Substitutions in a minibinder against a ParE-like toxin protein

The starting design is a helical minibinder of 69 residues that lays its second helix across the target, a ParE-like toxin domain-containing protein from Pseudomonadaceae (possibly a single domain of it). All structures and binding outcomes here are computed, and none has been tested by experiment.

Target sequence: MHTIQAILSSCPHQVSACHKAKALDIDQALHAGVPFTALGGKRVRCREGLLRFKLGSDWRLLYQLVATGYVPCALVSRQCFERELKRRRVIKAYNLQSQEKQA

Starting binder sequence: MEEYFELIWNDYMRNSGEPLSLEVLVELFYDRYEDMMNERGEEISDAEEEIIRAALDRFLEQKLAELNQ

In silico complex, binder last:
């Protein structure tokens, strides 16, 4: 489990102070009960529970939505975010035609 | 809208020949499309997101079908 402070201390050095301040504002608002959609966050639909906030065009702040709330996961470049998405499995899409029941 | 989808598709084809699942492609394309709109000063509402994602789904389904021919 990560804290926003741990994420910011280990994030890429190119992340500006302005973007780090926005990340802290997002984290504070989330813990105050502000819905992630009001903060510009979006569900990453190919990854269950993964939320993504944009810090400019270059950076993505990632949260995991779990039973107890929002947990910060990473602050990564857009390119790294894209690589992370490419690591998903595709098995269910292929099963539709020949299938037994699948959720 | 679809002219931006074409730009993103051309970039995708230039950088990768391996197909990804439709779900991953929709996510990648939406993320890039949103950046392009924000650069133009256009904000996407939550309702607009659903419309755009549906359009992306159909666009990418068509593109993937064309690759199989």
């Amino acid at each position: 489990m990560h804290t926003i402070q741990a994420i910011l201390s280990s994030c890429p050095h190119q992340v500006s102070a302005c973007h780090k301040a926005k990340a802290l504002d997002i984290d504070q608002a989330l813990h105050a009960g502000v819905p992630f959609t009001a903060l510009g966050g979006k569900r990453v639909r190919c990854r269950e529970g993964l939320l993504r906030f944009k810090l400019g065009s270059d950076w993505r702040l990632l949260y995991q939505l779990v039973a107890t709330g929002y947990v910060p996961c990473a602050l990564v470049s857009r390119q790294c975010f894209e690589r992370e998405l490419k690591r998903r499995r595709v098995i269910k899409a292929y099963n539709l035609q020949s299938q037994e029941k699948q959720a | 809208m679809e002219e931006y989808f074409e730009l993103i598709w051309n970039d995708y084809m230039r950088n990768s020949g391996e197909p990804l699942s439709l779900e991953v492609l929709v996510e990648l394309f939406y993320d890039r499309y949103e950046d392009m709109m924000n650069e133009r000063g256009e904000e996407i509402s939550d309702a607009e997101e659903e419309i755009i994602r549906a359009a992306l789904d159909r666009f990418l389904e068509q593109k993937l079908a064309e690759l199989n021919q």

The binder's Asp31, Glu34 and Asp35 face a basic patch on the target's strands, made of Arg52, Lys54 and Arg60. Its Glu23, Val24 and Glu27 lie along the target loop running from Lys42 to Cys46, which acidic residues of the binder's third helix also reach. Its Leu20, Leu28 and Arg32 meet the target helix that carries Glu82, Leu85 and Lys86. Each candidate is made from, and compared with, the best design so far, called the reference.

1. What happens when Leu28, in the binder's second helix, changes to Ile? The candidate is predicted to bind better and becomes the reference. Leucine rests against the target's Glu82, Leu85 and Lys86, and isoleucine keeps only Glu82 and Lys86. Elsewhere, the binder's Tyr12 reaches Lys86 and its Asp46 loses a salt bridge to the target's Lys42. Isoleucine branches closer to the backbone and may fit this spot better, though the contacts alone do not explain the gain.

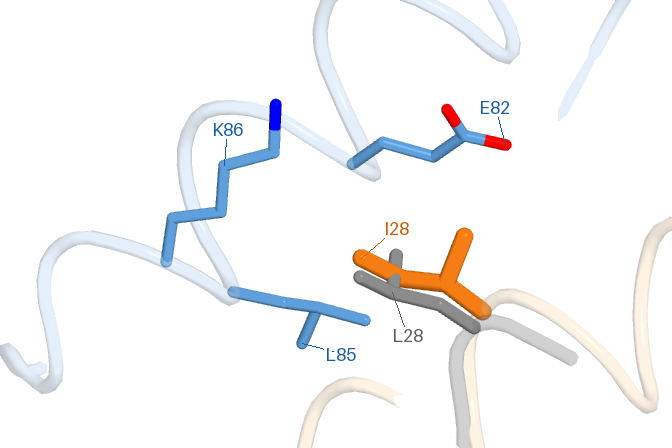
Leu28 to Ile beside the target's Glu82, Leu85 and Lys86, with the old side chain gray, the new one orange and target residues blue. In every panel, a dashed line is a polar contact in that particular model; some don't hold up in repeat predictions, and the text doesn't count them.

2. How does the binder fare with Tyr4 to Asp in the first helix and Ile44 to Val in a loop? Predicted affinity is higher, and both substitutions are carried forward. Position 4 makes no lasting contact with the target either way, and neither does Ile44. The binder's new Val44 forms a backbone hydrogen bond with the target's Lys42, and its Asp46 regains the salt bridge there. The loop may sit better, but neither substitution can be credited alone.

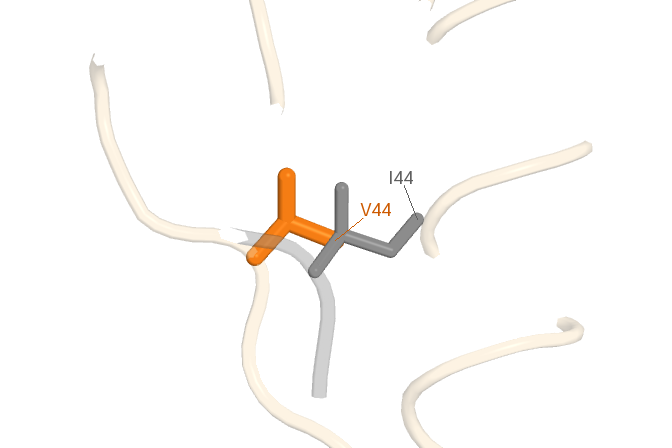
Ile44 to Val, with no target residue close enough to be drawn.

3. What does Asp31 to Glu do in the middle of the second helix? It is predicted to weaken binding, so the reference stands. Aspartate forms salt bridges with the target's Arg52, Lys54 and Arg60, plus a backbone hydrogen bond with Lys54. Glutamate keeps the arginines and touches the target's Phe81, but loses both links to Lys54. The binder's Val44 also loses its hydrogen bond. Since the charge is unchanged, the extra length is the likely problem.

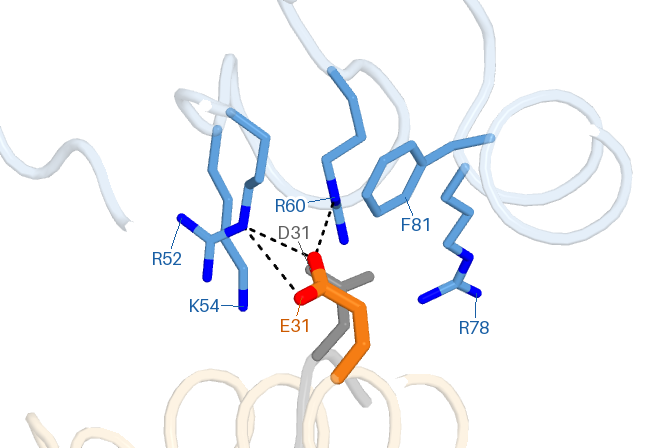
Asp31 to Glu with the target's Arg52, Lys54, Arg60, Arg78 and Phe81.

4. One turn along, what comes of Glu34 to Asp? This candidate is a far poorer predicted binder. Glutamate pairs with the target's Arg52 and Lys54 and lies against the lysine's side chain, whereas aspartate retains only the salt bridge to Lys54. The shorter acid apparently cannot span the distance to Arg52.

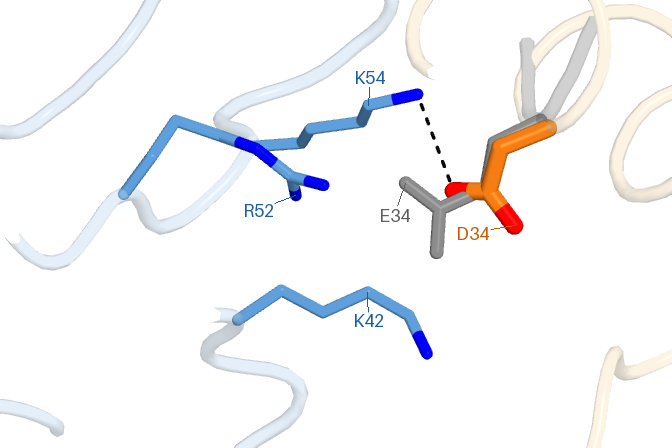
Glu34 to Asp with the target's Lys42, Arg52 and Lys54.

5. And if the substitution is Glu34 to Phe? Predicted affinity is far lower. No reliable placement of the binder emerges, so there are no new contacts to read. An uncharged ring cannot replace the salt bridges to the target's Arg52 and Lys54, which probably help hold the helix in position.

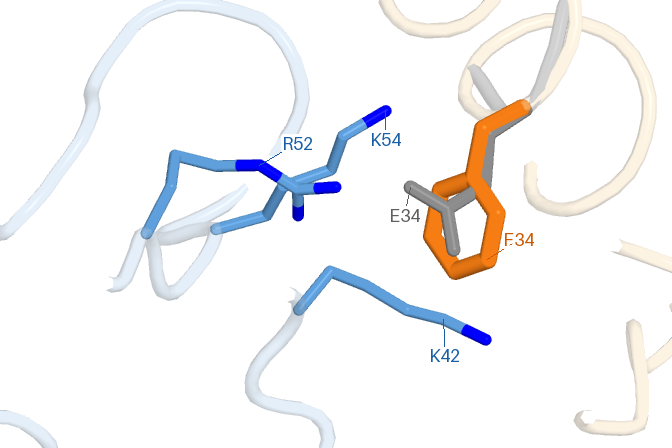
Glu34 to Phe, laid onto the reference's pose, with the target's Lys42, Arg52 and Lys54.

6. What is the effect of Val24 to Trp in the second helix together with Glu50 to Gln in the third? The pair is predicted to impair binding severely. In the reference, Val24 sits against the target's Leu85. Tryptophan touches both Leu85 and Lys86, while the binder's Glu27 leaves Leu85 and settles against the target's Arg45. Gln50 only grazes Arg45, where glutamate makes a salt bridge. Crowding, lost charge or both could be responsible.

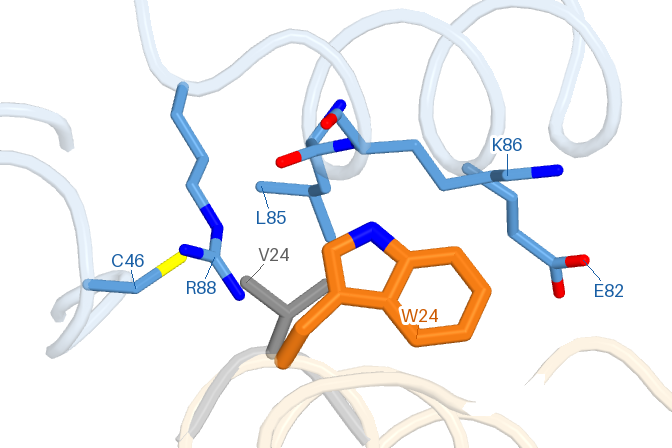
Val24 to Trp with the target's Cys46, Glu82, Leu85, Lys86 and Arg88.

7. Near the start of the second helix, what follows from Glu23 to Asp? Predicted binding is about the same, and the reference is retained. Both acids touch the target's Cys46. Aspartate adds a salt bridge with the target's Arg88, and the binder's Ser16 gains a hydrogen bond to Lys86. These additions bring no clear benefit, perhaps because polar contacts at an interface's edge compete with water.

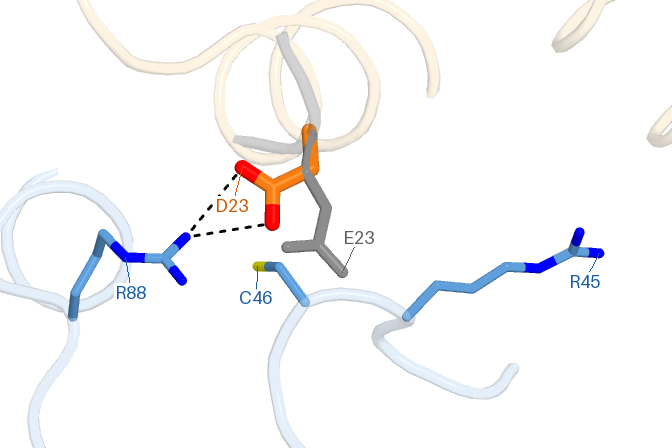
Asp replacing Glu23, with the target's Arg45, Cys46 and Arg88.

8. How does Glu23 to Ile compare with the reference? Predicted affinity hardly moves, and the substitution is not kept. Isoleucine takes over the contact with the target's Cys46, and the binder's Ser16 again bonds to Lys86. Negative charge seems dispensable at this position.

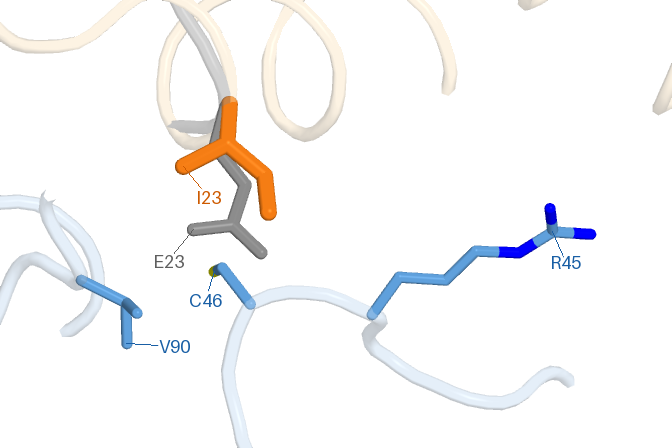
Glu23 to Ile, with the old binder laid onto the new pose, beside the target's Arg45, Cys46 and Val90.

9. What results from combining Leu20 to Glu, in the loop before the second helix, with Asp31 to Trp? The candidate is predicted to bind much worse. Glu20 lies against the target's Lys86 as leucine does, without forming a salt bridge. Trp31 touches the target's Lys42, Val44, Arg52 and Phe81 but gives up all of the aspartate's salt bridges, and the binder's Glu34 loses its pairing with Lys54. New contacts elsewhere, including one between the binder's Asp35 and the target's Arg78, do not make up the difference. Disruption at the basic patch is a plausible cause, although Glu20 may contribute.

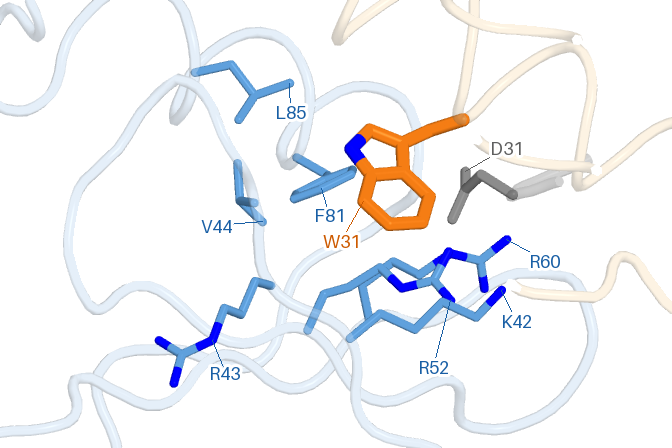
Asp31 to Trp with the target's Lys42, Val44, Arg52, Arg60 and Phe81.

10. What does Glu23 to Pro do? It leaves predicted binding essentially unchanged, and the reference stays. Proline only brushes the target's Cys46, and the binder's Asp46 loses its salt bridge to Lys42. Proline is often tolerated in a helix's first turn, and position 23 appears to contribute little to the interface.

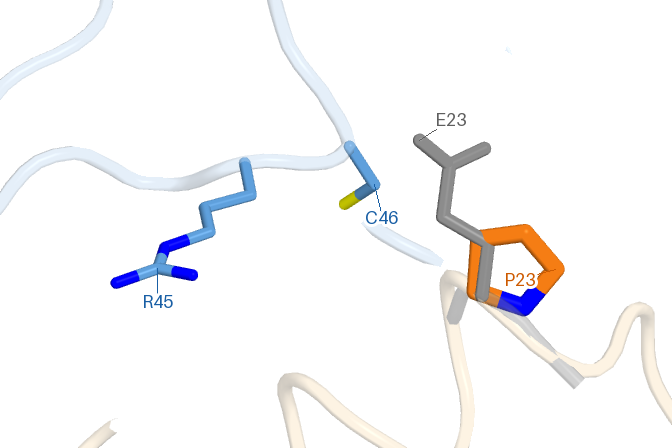
Glu23 to Pro with the target's Arg45 and Cys46.

11. What happens with Asp31 to Leu and Glu34 to Arg together? They are predicted to weaken binding greatly, and the complex has no dependable modelled arrangement. The original acids pair with the target's cluster of Arg52, Lys54 and Arg60. Leucine removes a negative charge and arginine reverses another, so lost attraction and added repulsion are both likely, in unknown shares.

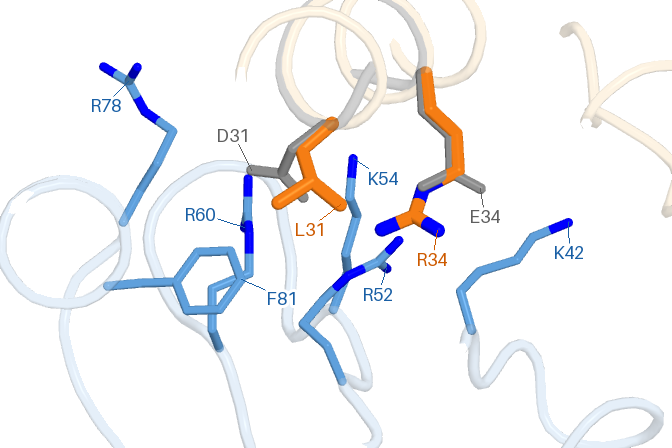
Asp31 to Leu and Glu34 to Arg, laid onto the reference's pose, with the target's Lys42, Arg52, Lys54 and Arg60.

12. How does Tyr30 to Phe, in the second helix, affect the design? It is predicted to improve binding, and this candidate becomes the reference. Tyrosine makes only glancing contact with the target's Lys42 and Arg52, whereas phenylalanine packs against Lys42. Without the hydroxyl, the ring may settle more easily on the lysine's hydrocarbon stem. The binder's Glu27 also moves from the target's Leu85 to Arg45, and the gain comes even though its Tyr12 and Asp46 lose their links to Lys86 and Lys42, respectively.

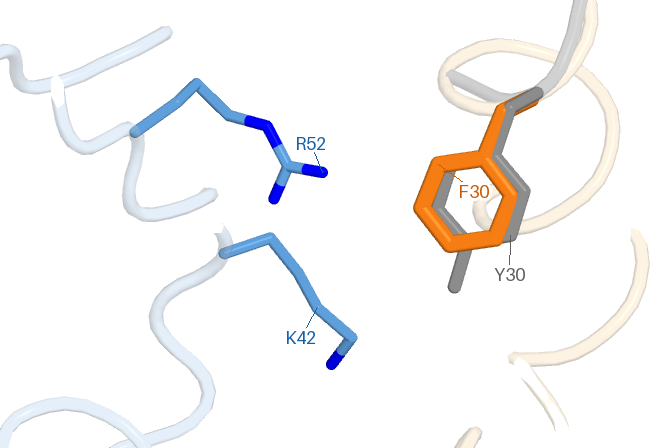
Tyr30 to Phe with the target's Lys42 and Arg52.

13. What is the outcome of Val24 to Met? Predicted affinity is much lower. Valine packs against the target's Leu85, while methionine leaves it for Lys86 and Arg88, trading a hydrophobic partner for charged ones. Taken with the tryptophan candidate, this suggests that the site suits a compact side chain.

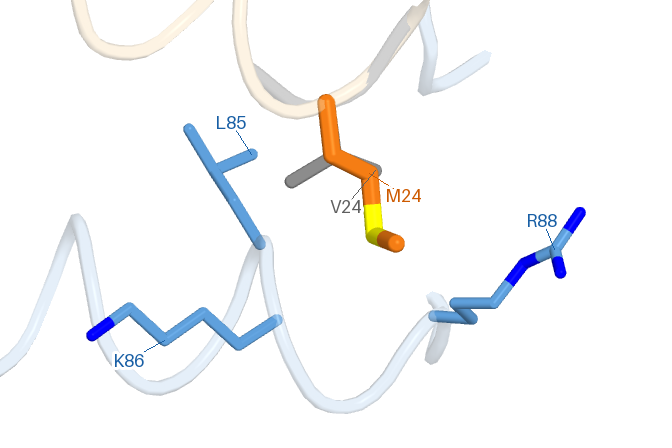
Val24 to Met with the target's Leu85, Lys86 and Arg88.

14. With Phe30 now in place, how does Asp31 to Glu fare? The candidate is a poorer predicted binder. This time glutamate keeps the salt bridges to the target's Arg52, Lys54 and Arg60 and the contact with Phe81, but the backbone hydrogen bond with Lys54 disappears and the binder shifts. Its Asp46 and Glu49 gain salt bridges to the target's Lys42, while its Glu34 loses that pairing and no longer lies against Lys54. The longer acid seems to fit only by disturbing its surroundings.

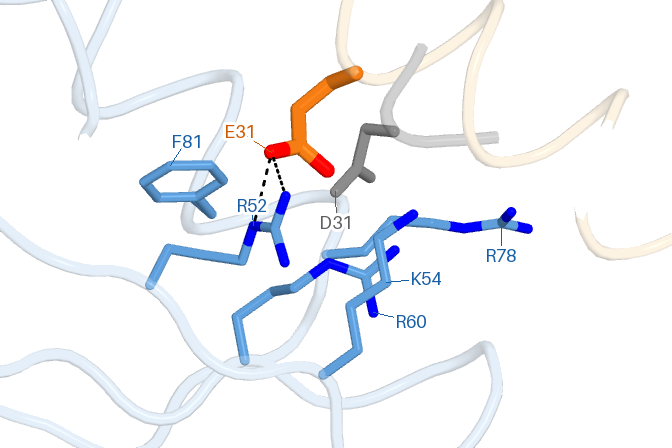
Asp31 to Glu with the target's Arg52, Lys54, Arg60, Arg78 and Phe81.

15. Further along the second helix, what does Asp35 to Thr do? The candidate is predicted to bind about as well as the reference and is not adopted. Hydrogen bonds replace the aspartate's salt bridges to the target's Lys54 and Arg60, and the contact with Ser57 remains. The binder's Glu39 also gains a hydrogen bond to Ser57. A small polar group appears sufficient here, even without a charge.

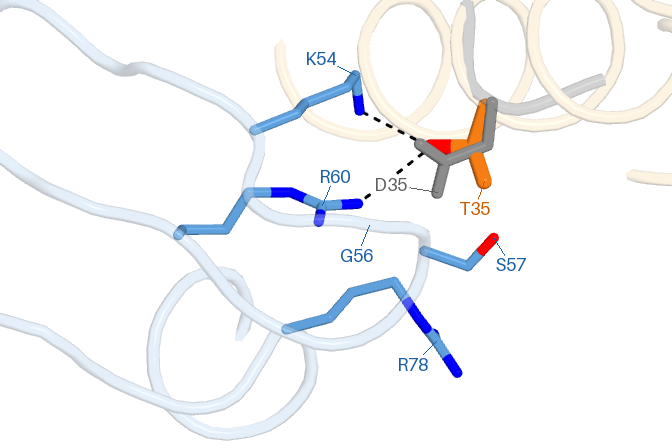
Asp35 to Thr with the target's Lys54, Ser57 and Arg60.

16. What follows from Glu27 to Trp, opposite the target's loop? It is predicted to impair binding. Glutamate lies along the target's Val44, Arg45 and Cys46 and hydrogen bonds to the backbone of Arg45. Tryptophan spreads over much of that loop and reaches Arg52, Phe81 and Leu85, but loses the hydrogen bond. The wider contact apparently does not repay the loss of a well-placed acceptor.

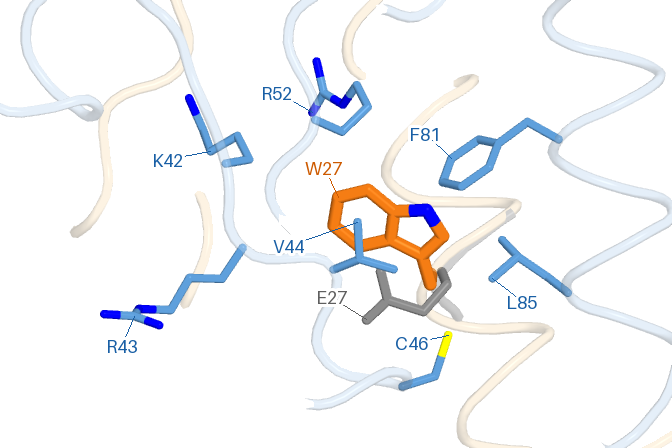
Glu27 to Trp with the target's Lys42, Val44, Cys46, Arg52, Phe81 and Leu85.

17. What does Asp31 to Leu do on its own? The candidate is predicted to bind far worse, with no trustworthy position on the target. Leucine is branched like aspartate but cannot pair with the target's Arg52, Lys54 or Arg60. This substitution alone is enough to unsettle the modelled complex, which points to the acid as an anchor.

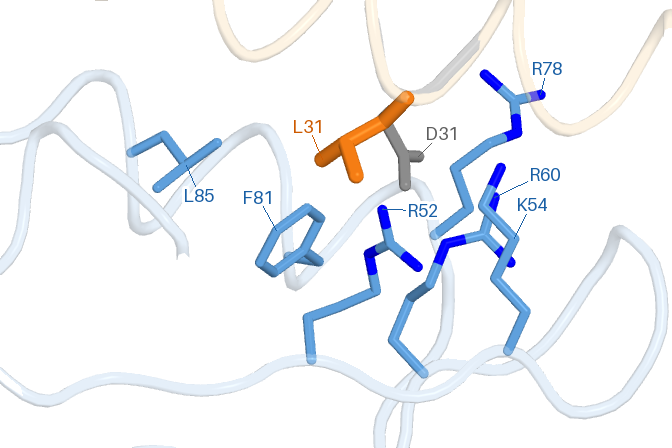
Asp31 to Leu, laid onto the reference's pose, with the target's Arg52, Lys54, Arg60 and Phe81.

18. Toward the end of the second helix, what comes of Glu39 to Ala? Predicted affinity stays roughly level, and the reference is unchanged. Glutamate merely skims the target's Ser57, and alanine makes no consistent contact, so there is probably little to lose. The binder's Tyr12 returns to the target's Lys86 without evident benefit.

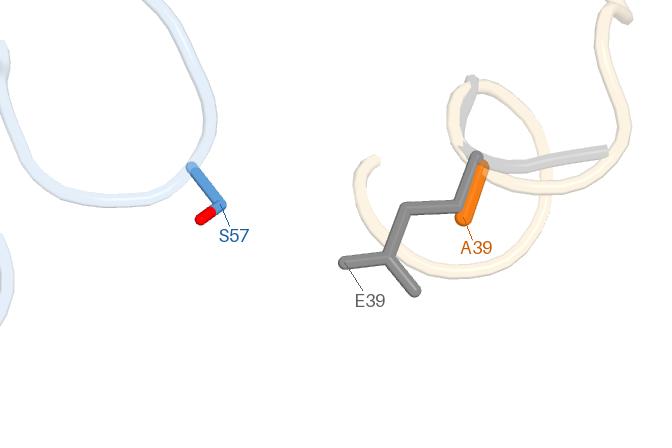
Glu39 to Ala with the target's Ser57.

19. How does the design respond to Glu27 to His? The substitution is predicted to weaken binding sharply. Histidine keeps the target's Val44 and Cys46 and adds Phe81 and Leu85, but like tryptophan it loses the hydrogen bond to the backbone of Arg45. The binder's Ile28 also loses contact with the target's Lys86. Both rings fare worse than glutamate, which suggests that the backbone bond, and perhaps the negative charge, matters more than added packing.

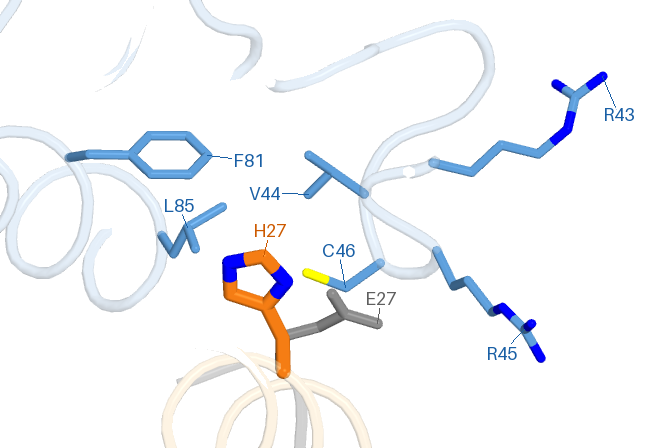
Glu27 to His with the target's Val44, Arg45, Cys46, Phe81 and Leu85.

The best design overall is candidate 12, which carries Tyr4 to Asp, Leu28 to Ile, Tyr30 to Phe and Ile44 to Val. It is predicted to bind far better than the starting design, and its interface is modelled with confidence.

Final binder sequence: MEEDFELIWNDYMRNSGEPLSLEVLVEIFFDRYEDMMNERGEEVSDAEEEIIRAALDRFLEQKLAELNQ

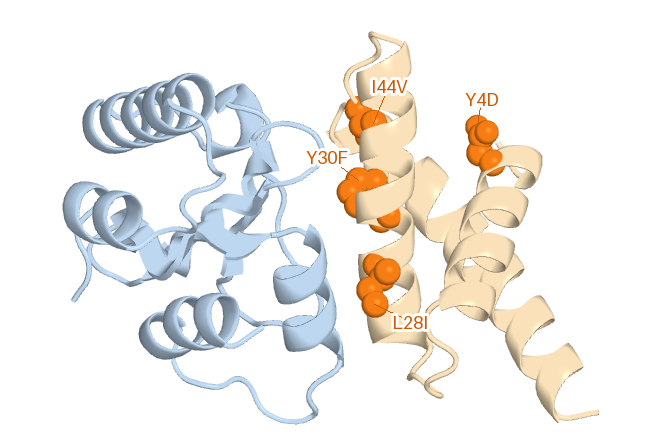
The whole final complex, with the target pale blue, the binder pale orange and the side chains that differ from the start as orange spheres.

Against this target, the predictions favor a helix that presents acids of particular lengths to the basic patch of Arg52, Lys54 and Arg60: a short aspartate at binder position 31 and a longer glutamate at 34. They also favor glutamate at 27, bonded to the backbone of the target's Arg45. Around these sit closely fitted nonpolar side chains, with valine at 24 against the target's Leu85, isoleucine at 28 against Glu82 and Lys86, and phenylalanine at 30 against Lys42. Asp4 and Val44 in the binder are supported only as a pair. Position 35 accepts threonine as well as aspartate, and positions 23 and 39 tolerate the substitutions tried.

The predictions argue against removing the charge or changing the length of the acids at 31 and 34, placing a ring at 27, or enlarging the side chain at 24. Touching more of the target is no guarantee of higher predicted affinity, especially when it costs a well-placed salt bridge or hydrogen bond.